Biochemist: A phenylalanine in a loop, next to a tyrosine, marks this site on a DUF3037 domain-containing protein from Eubacteriales. The binder is a 67-residue minibinder.

Target: MFDIDYSILCHYPSLVSKDCITLAVLLFNKDTNETALISTKNWNRVRSFNDDLDIDLIKLQLEGIKDEIVDIAKSPKFSLEKYTKFYVNDLKFTEIISIKADNFEDFVKECSRQYLISDFNKSERPSKDEQLSFIKKYLKNGNIECNHNIIKGYFNENICFDFVIDDYAFKLFRFEGRKETRLIRTVKDWAYDAIKLKNKYKIVFITDIDFEQKDNYKTLYNILNEEAFKILNFNEVISFVQSINSKQVVDI

Starting binder: SIRREIERLAEQVENAANESLRHEARPSLYQLEKALANGGSLSPREMEKLMGRVRQLIAEDREQQRQ

A model of the two together, with the target as the first chain:
């Protein structure tokens, strides 16, 4: 088992908007000092997100990060956290995510599939179960206590969330490739459950809707957003879990 | 020469007051220095883009110091 630190590099086109696009994942093996930077291959999607970007320059900057970190990671003083925290402008790294893995190269490939999903054909993309397993591996490695994921609803029925941490209950929705009529029914049922459970639980919905698809699923997104404590994209889930654990540990 | 200009930019970055802007410039400087060492690894246009980015960050640091 290797101790791996990693962070997701995002582009934010505006200081006031929380909208961002994932550009890369930066990984560091703390046991071997191996590094990896996995950059998106779908630059047309990046251009569609922000047509003011100089894509050629960003690619050069990503190569610069990759090459610099290979060299400085040889130092015993190197810390991925210290390296990434200086990126505070239109390129930002997420808070460091720590995980244990048996093989660094295999984990690098898994991060590519999970965080850079638009680079892959639909048949190669992770399933919902694979996405949940990836999150649960993080939870287990961090010894994050999960509560029982079946919660009694208003009619004393069993409601199956994907996972529960303290009073946060998480449910992942996969919209892409699904019939709208089935999605509407499912979304209405979950919105009702969120209304009835909000006294005891903070309901968090996780979606696969990005900037390109938001108008196509506007009504469904709005229904979930109105009743949820929070809506997240998959790439935001682990960072969100980190933020709720920080609030629970107020000793530093 | 281009080598001297890159060395001047590197010195200005190391003297920059804003640590975040200084660190954000280093990947571009690293690519420029690698290109000087290996010869021809970057086109003149690519070198100009990287140098322009470094100058932009230095200028932003100086503007922040004036406020």
């Amino acid at each position: 088992m290797f101790d791996i630190d990693y962070s997701i590099l995002c582009h934010y086109p505006s200081l006031v908007s929380k909208d961002c696009i994932t550009l890369a994942v930066l990984l560091f093996n703390k046991d071997t000092n191996e590094t990896a930077l996995i950059s998106t291959k779908n630059w047309n999607r990046v251009r569609s997100f922000n047509d003011d970007l100089d894509i050629d320059l960003i690619k050069l900057q990503l190569e610069g990060i990759k090459d610099e970190i290979v060299d400085i990671a040889k130092s015993p003083k190197f810390s991925l956290e210290k390296y990434t925290k200086f990126y505070v402008n239109d390129l930002k790294f997420t808070e460091i995510i720590s995980i244990k893995a048996d093989n660094f190269e295999d984990f690098v490939k898994e991060c590519s599939r999970q965080y850079l999903i638009s680079d892959f054909n639909k048949s190669e993309r992770p399933s919902k179960d694979e996405q949940l397993s990836f999150i649960k591996k993080y939870l287990k490695n961090g010894n994050i206590e999960c509560n029982h994921n079946i919660i009694k609803g208003y009619f004393n029925e069993n409601i199956c969330f994907d996972f529960v941490i303290d009073d946060y209950a998480f449910k992942l929705f996969r919209f892409e490739g699904r019939k709208e009529t089935r999605l509407i029914r499912t979304v209405k049922d979950w919105a009702y459950d969120a209304i009835k459970l909000k006294n005891k639980y903070k309901i968090v919905f996780i979606t696969d809707i990005d900037f390109e698809q938001k108008d196509n699923y506007k009504t469904l997104y709005n229904i979930l957003n109105e009743e949820a404590f929070k809506i997240l994209n998959f790439n935001e889930v682990i960072s969100f879990v980190q933020s709720i654990n920080s609030k629970q540990v107020v000793d530093i | 020469s281009i080598r001297r200009e890159i060395e001047r930019l590197a010195e200005q970055v190391e003297n920059a007051a804003n640590e975040s802007l200084r660190h954000e410039a280093r990947p571009s400087l690293y690519q420029l220095e690698k290109a000087l060492a290996n010869g021809g690894s970057l086109s003149p246009r690519e070198m100009e883009k990287l140098m322009g980015r470094v100058r932009q960050l230095i200028a932003e640091d100086r503007e922040q110091q004036r406020q």

Structural biologist: That phenylalanine is the target's Phe86. The binder's second helix runs past it and along a target helix, which the binder's third helix also touches. All structures and binding changes here are computed, and none is confirmed by measurement.

Biochemist: With the starting binder as our template, is it improved by Ser20→Trp/Leu42→Tyr?

Structural biologist: It appears not; predicted binding worsens. Ser20, in the second helix, hydrogen-bonds to the backbone of target Phe86, whereas tryptophan only grazes that loop. Tyr42, in a binder loop, gains packing against target Leu60, apparently too little to compensate.

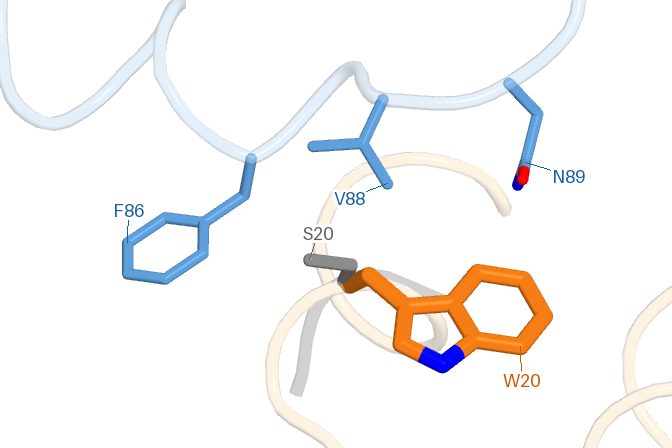
Ser20→Trp beside target Phe86, Val88 and Asn89, with the old side chain gray, the new one orange and target residues blue. These views use one predicted model apiece and draw its polar contacts as dashes; a bond that most other predictions lack is treated as absent in the text.

Biochemist: Characterise the effect of Ser28→Phe/Gln31→Leu.

Structural biologist: Favourable: predicted binding improves. In the second helix, Ser28 hardly reaches target Gln61, while phenylalanine rests against both it and Leu57. Leu31 keeps glutamine's contacts with target Glu63 and Gly64 and adds Leu60. Covering those leucines with nonpolar groups probably helps. This candidate becomes the template.

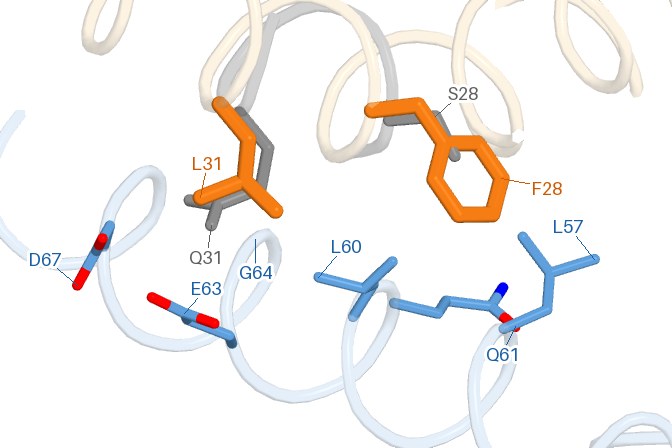
Ser28→Phe/Gln31→Leu with target Leu57, Leu60, Gln61, Glu63 and Gly64.

Biochemist: Following Glu19→Gln/Ser20→Met, how does the binder compare with the template?

Structural biologist: It is predicted to bind worse. Gln19, in the second helix, lies against target Phe86 as glutamate does. Met20 reaches target Val88 but gives up serine's backbone hydrogen bond, the likelier cost.

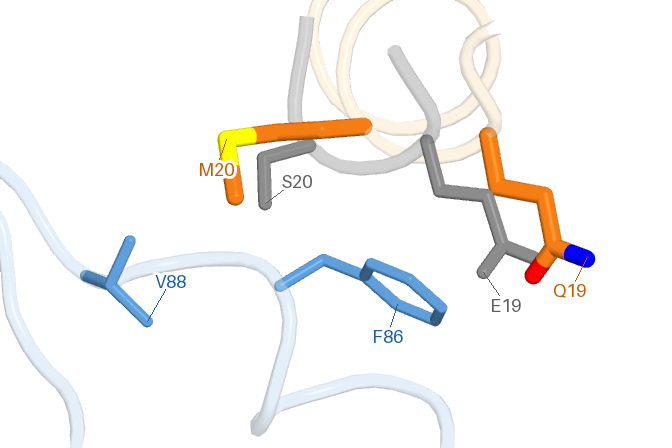
Glu19→Gln/Ser20→Met beside target Phe86 and Val88.

Biochemist: Does Ser20→Ile/Lys49→Phe favour binding or disfavour it?

Structural biologist: It strongly disfavours it, by prediction. No reliable pose emerges, so the new contacts are unknown. Isoleucine cannot supply serine's hydrogen bond, and phenylalanine cannot replace the salt bridge from Lys49, in the third helix, to target Asp54.

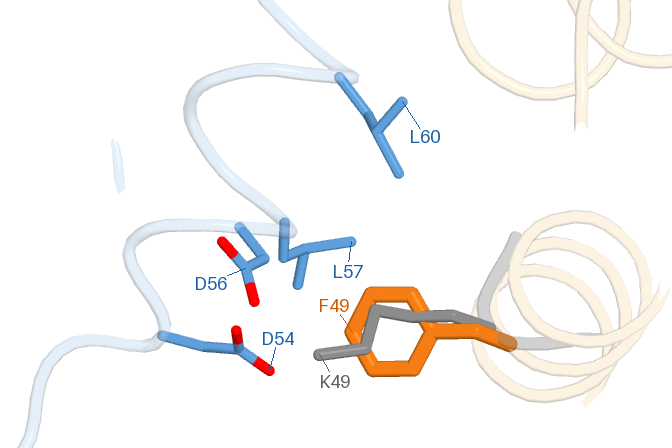
Lys49→Phe near target Asp54, Asp56, Leu57 and Leu60.

Biochemist: Does the Tyr30→His/Arg53→Val candidate bind more or less avidly than the template?

Structural biologist: Less avidly, in the model. His30, in the second helix, retains contact with target Asp67 and Glu68 but loses tyrosine's packing and hydrogen bond with Asp71. Val53, in the third, still touches target Leu57, although removing a positive charge near an acidic surface may hurt.

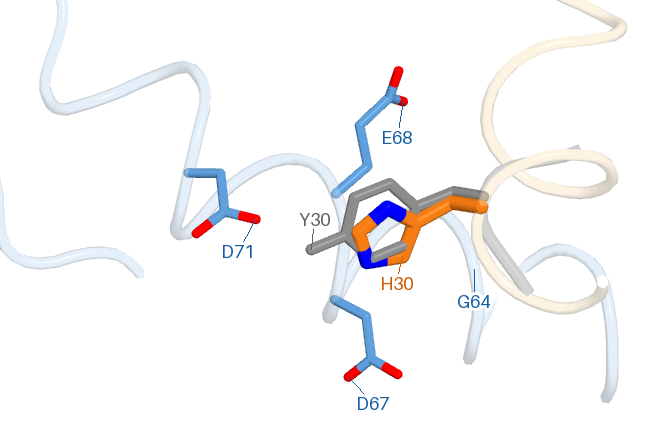
Tyr30→His with target Asp67, Glu68 and Asp71.

Biochemist: Does Glu19→Met/His23→Tyr make this a better binder?

Structural biologist: Yes, the prediction says so. Both second-helix positions keep their contact with target Phe86. Tyr23 adds packing against target Tyr83 and a backbone hydrogen bond with Tyr87, and binder Arg26 now pairs with target Glu68. Methionine and tyrosine plausibly suit this aromatic patch, and both enter the template.

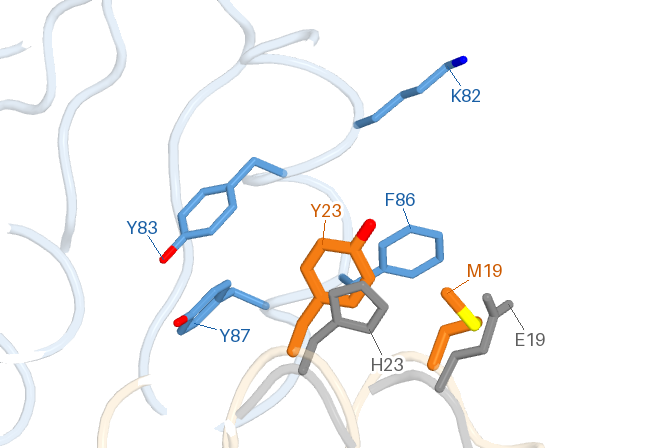
Glu19→Met/His23→Tyr beside target Tyr83, Phe86 and Tyr87.

Biochemist: Is the binder improved by Glu24→Phe/Tyr30→Glu?

Structural biologist: It appears not; predicted binding worsens sharply, and the model cannot place the binder with confidence. In the template, second-helix Glu24 lies against target Tyr87 and hydrogen-bonds to Asn89. Phenylalanine may crowd that loop, while Glu30 would bring negative charge toward target Asp67, Glu68 and Asp71.

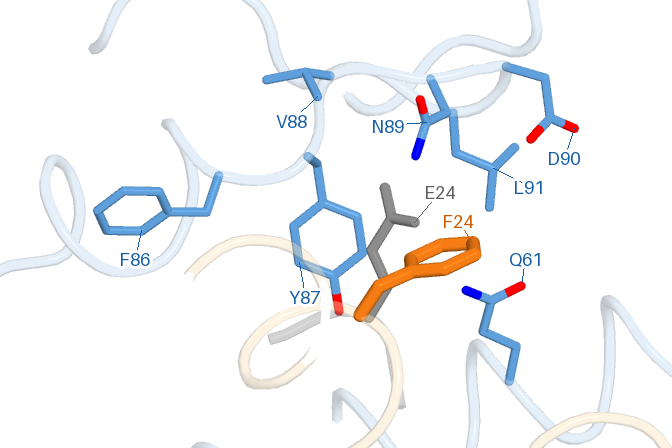
Glu24→Phe laid onto the template's pose, near target Tyr87, Val88 and Asn89.

Biochemist: Characterise the effect of Arg26→Glu/Tyr30→Leu.

Structural biologist: Very unfavourable: predicted binding suffers greatly. At position 26, in the second helix, a salt bridge with target Glu68 becomes a close meeting of like charges, the probable problem. Leu30 still touches target Asp67 and Glu68 but loses Asp71.

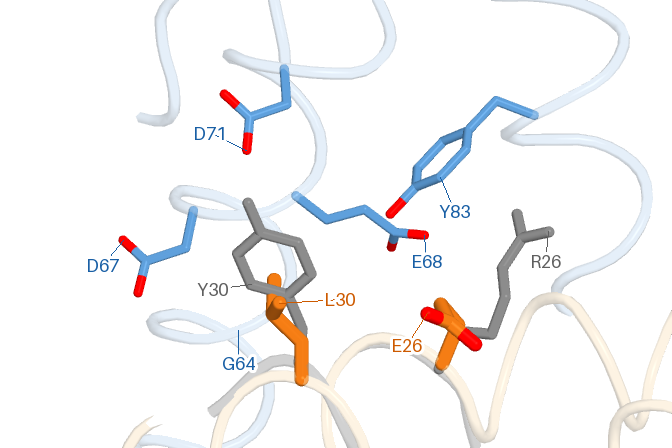
Arg26→Glu/Tyr30→Leu with target Asp67, Glu68 and Asp71.

Biochemist: Following Tyr30→Val/Glu46→Gln, how does the binder compare?

Structural biologist: It is predicted to bind better, and becomes the template. Val30 also keeps target Asp67 and Glu68 and loses Asp71, so that loss alone seems not to explain the histidine and leucine results. In the third helix, Gln46 settles against target Leu60, which glutamate only brushes. Shedding negative charge may help, but the substitutions' shares cannot be separated.

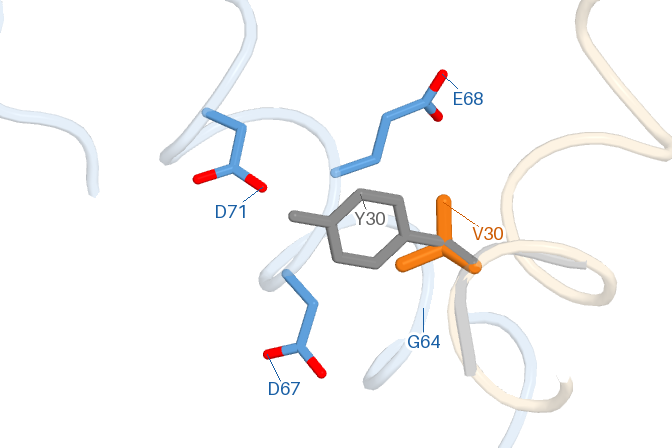
Tyr30→Val beside target Gly64, Asp67, Glu68 and Asp71.

Biochemist: Does Arg45→Glu/Arg62→Glu favour binding or disfavour it?

Structural biologist: Neither, the predictions suggest. These third-helix positions make no lasting target contact before or after, which is probably why their charges can be reversed. The template stands.

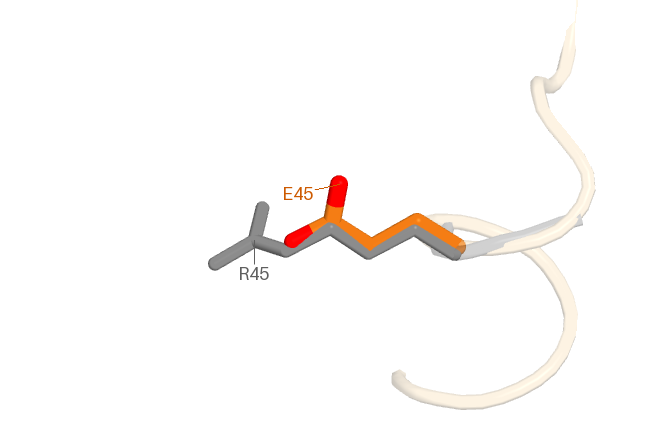
Arg45→Glu, with no target residue close enough to draw.

Biochemist: Does the Glu24→Gln/Lys49→Arg candidate bind more or less avidly?

Structural biologist: Less avidly, as modelled. Gln24 stays against target Tyr87 but trades hydrogen bonds with Asn89 and the Val88 backbone for one with the Phe86 backbone. Arg49 bridges to target Asp56 as well as Asp54, yet loses lysine's packing on Leu57. The salt bridge from binder Arg26 to target Glu68 also disappears.

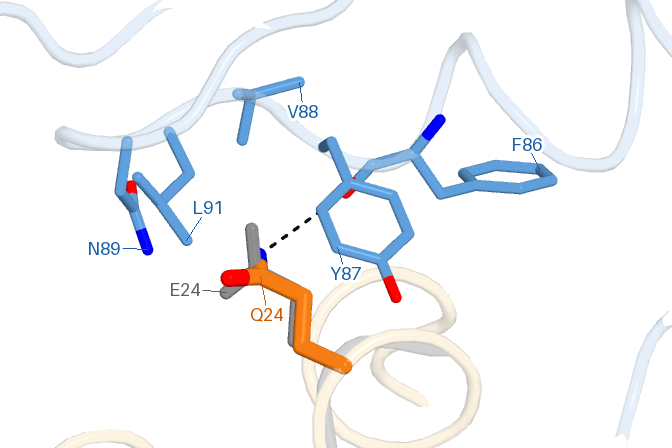
Glu24→Gln beside target Phe86, Tyr87, Val88 and Asn89.

Biochemist: Does Ala16→Met/Glu24→Gln make this a better binder?

Structural biologist: No, predicted binding is about the same, so the template stays. Position 16, in a binder loop, has no stable target contact either way. Gln24 now only skims target Gln61 and Asn89, while binder Tyr23 gains packing on target Tyr87. Glutamate's hydrogen bonds therefore look dispensable, which casts suspicion on Arg49 in the previous candidate.

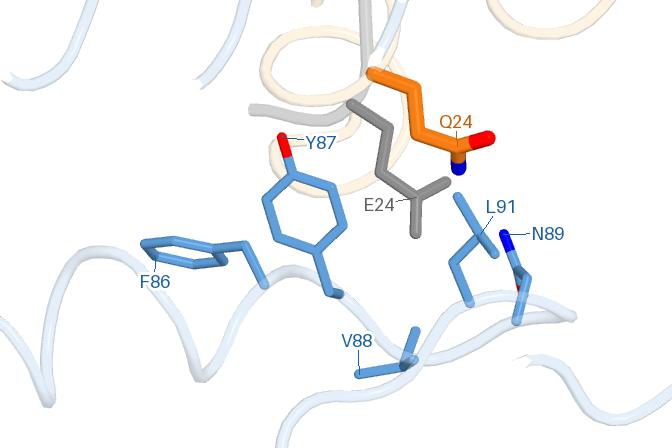
Glu24→Gln near target Phe86, Tyr87, Val88 and Asn89.

Biochemist: Is the binder improved by Tyr23→Trp/Glu24→His?

Structural biologist: It appears not; predicted binding is far worse. Trp23 preserves tyrosine's contacts with target Tyr83, Phe86 and Tyr87. His24 still meets target Tyr87 but loses the hydrogen bonds to Val88 and Asn89. Since Gln24 can forgo those, the contacts do not explain so large a drop; either ring may fit poorly.

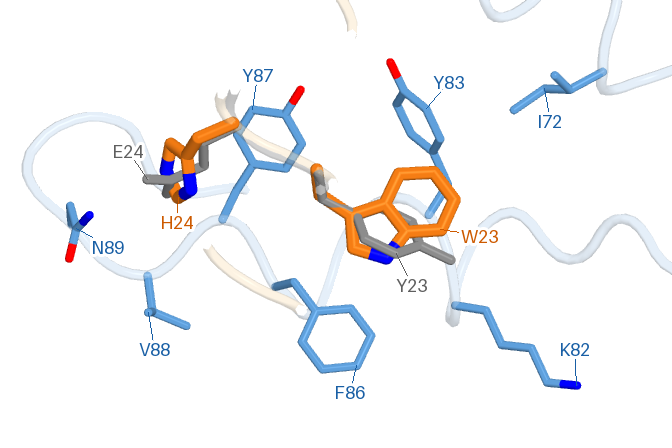
Tyr23→Trp/Glu24→His with target Tyr83, Phe86, Tyr87, Val88 and Asn89.

Biochemist: Characterise the effect of Arg22→Lys/Ala35→Val.

Structural biologist: Neutral: predicted binding is essentially unaltered, and the template is retained. Neither second-helix position engages the target steadily, before or after. Binder Glu24 loses its hydrogen bond to the target's Val88 backbone and nears Asp90, without evident cost.

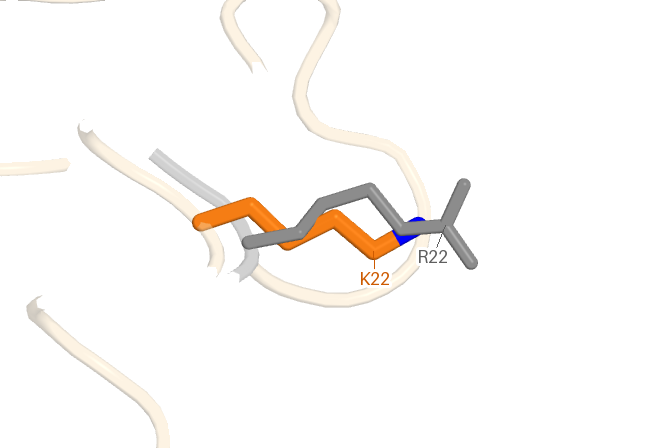
Arg22→Lys, with no target residue within drawing range.

Biochemist: Following Ser20→Glu/Leu42→Ile, how does the binder compare?

Structural biologist: It is predicted to bind worse. Glu20 lies against target Phe86 and Val88 but lacks serine's hydrogen bonds to the Phe86 backbone and Asn89. Binder Glu24 also loses contact with target Tyr87 and Val88, and approaches the like-charged Asp90. Ile42, like leucine, scarcely reaches target Leu60, so position 20 is the likelier cause.

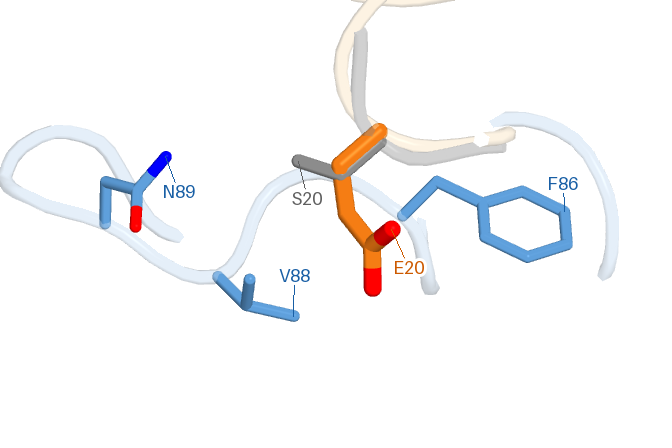
Ser20→Glu beside target Phe86, Val88 and Asn89.

Biochemist: Which design is best overall?

Structural biologist: The template carrying Glu19→Met/His23→Tyr/Ser28→Phe/Tyr30→Val/Gln31→Leu/Glu46→Gln. It is predicted to bind far better than the starting binder, with a confidently modelled interface.

Final binder: SIRREIERLAEQVENAANMSLRYEARPFLVLLEKALANGGSLSPRQMEKLMGRVRQLIAEDREQQRQ

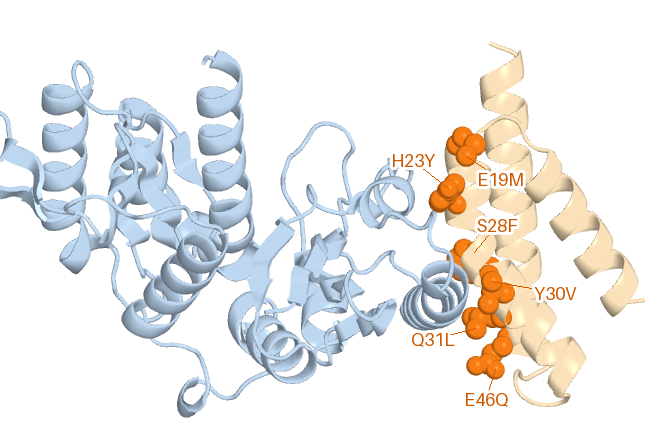
The whole final complex, with the target pale blue, the binder pale orange and side chains that differ from the start as orange spheres.

Biochemist: What does this target want from a binder?

Structural biologist: Around the target's Phe86, the predictions favour nonpolar and aromatic packing from binder Met19 and Tyr23, with a small hydrogen-bonding serine at 20. Position 24 accepts glutamate and apparently glutamine.

Along the target helix, they favour hydrophobic Phe28 and Leu31 over Leu57 and Leu60, backed by binder Gln46, Leu50 and Arg53, with binder Pro27 against target Gly64 and Ile65. Compact Val30 fits beside target Asp67 and Glu68. Positive side chains meet the acids: binder Arg26 pairs with target Glu68, Lys34 with Asp67, and Lys49 with Asp54.

They disfavour binders with larger residues at 20, rings at 24, glutamate at 26 or 30, or a replacement for Lys49. Substitutions come in pairs throughout, so each single-position preference is an inference.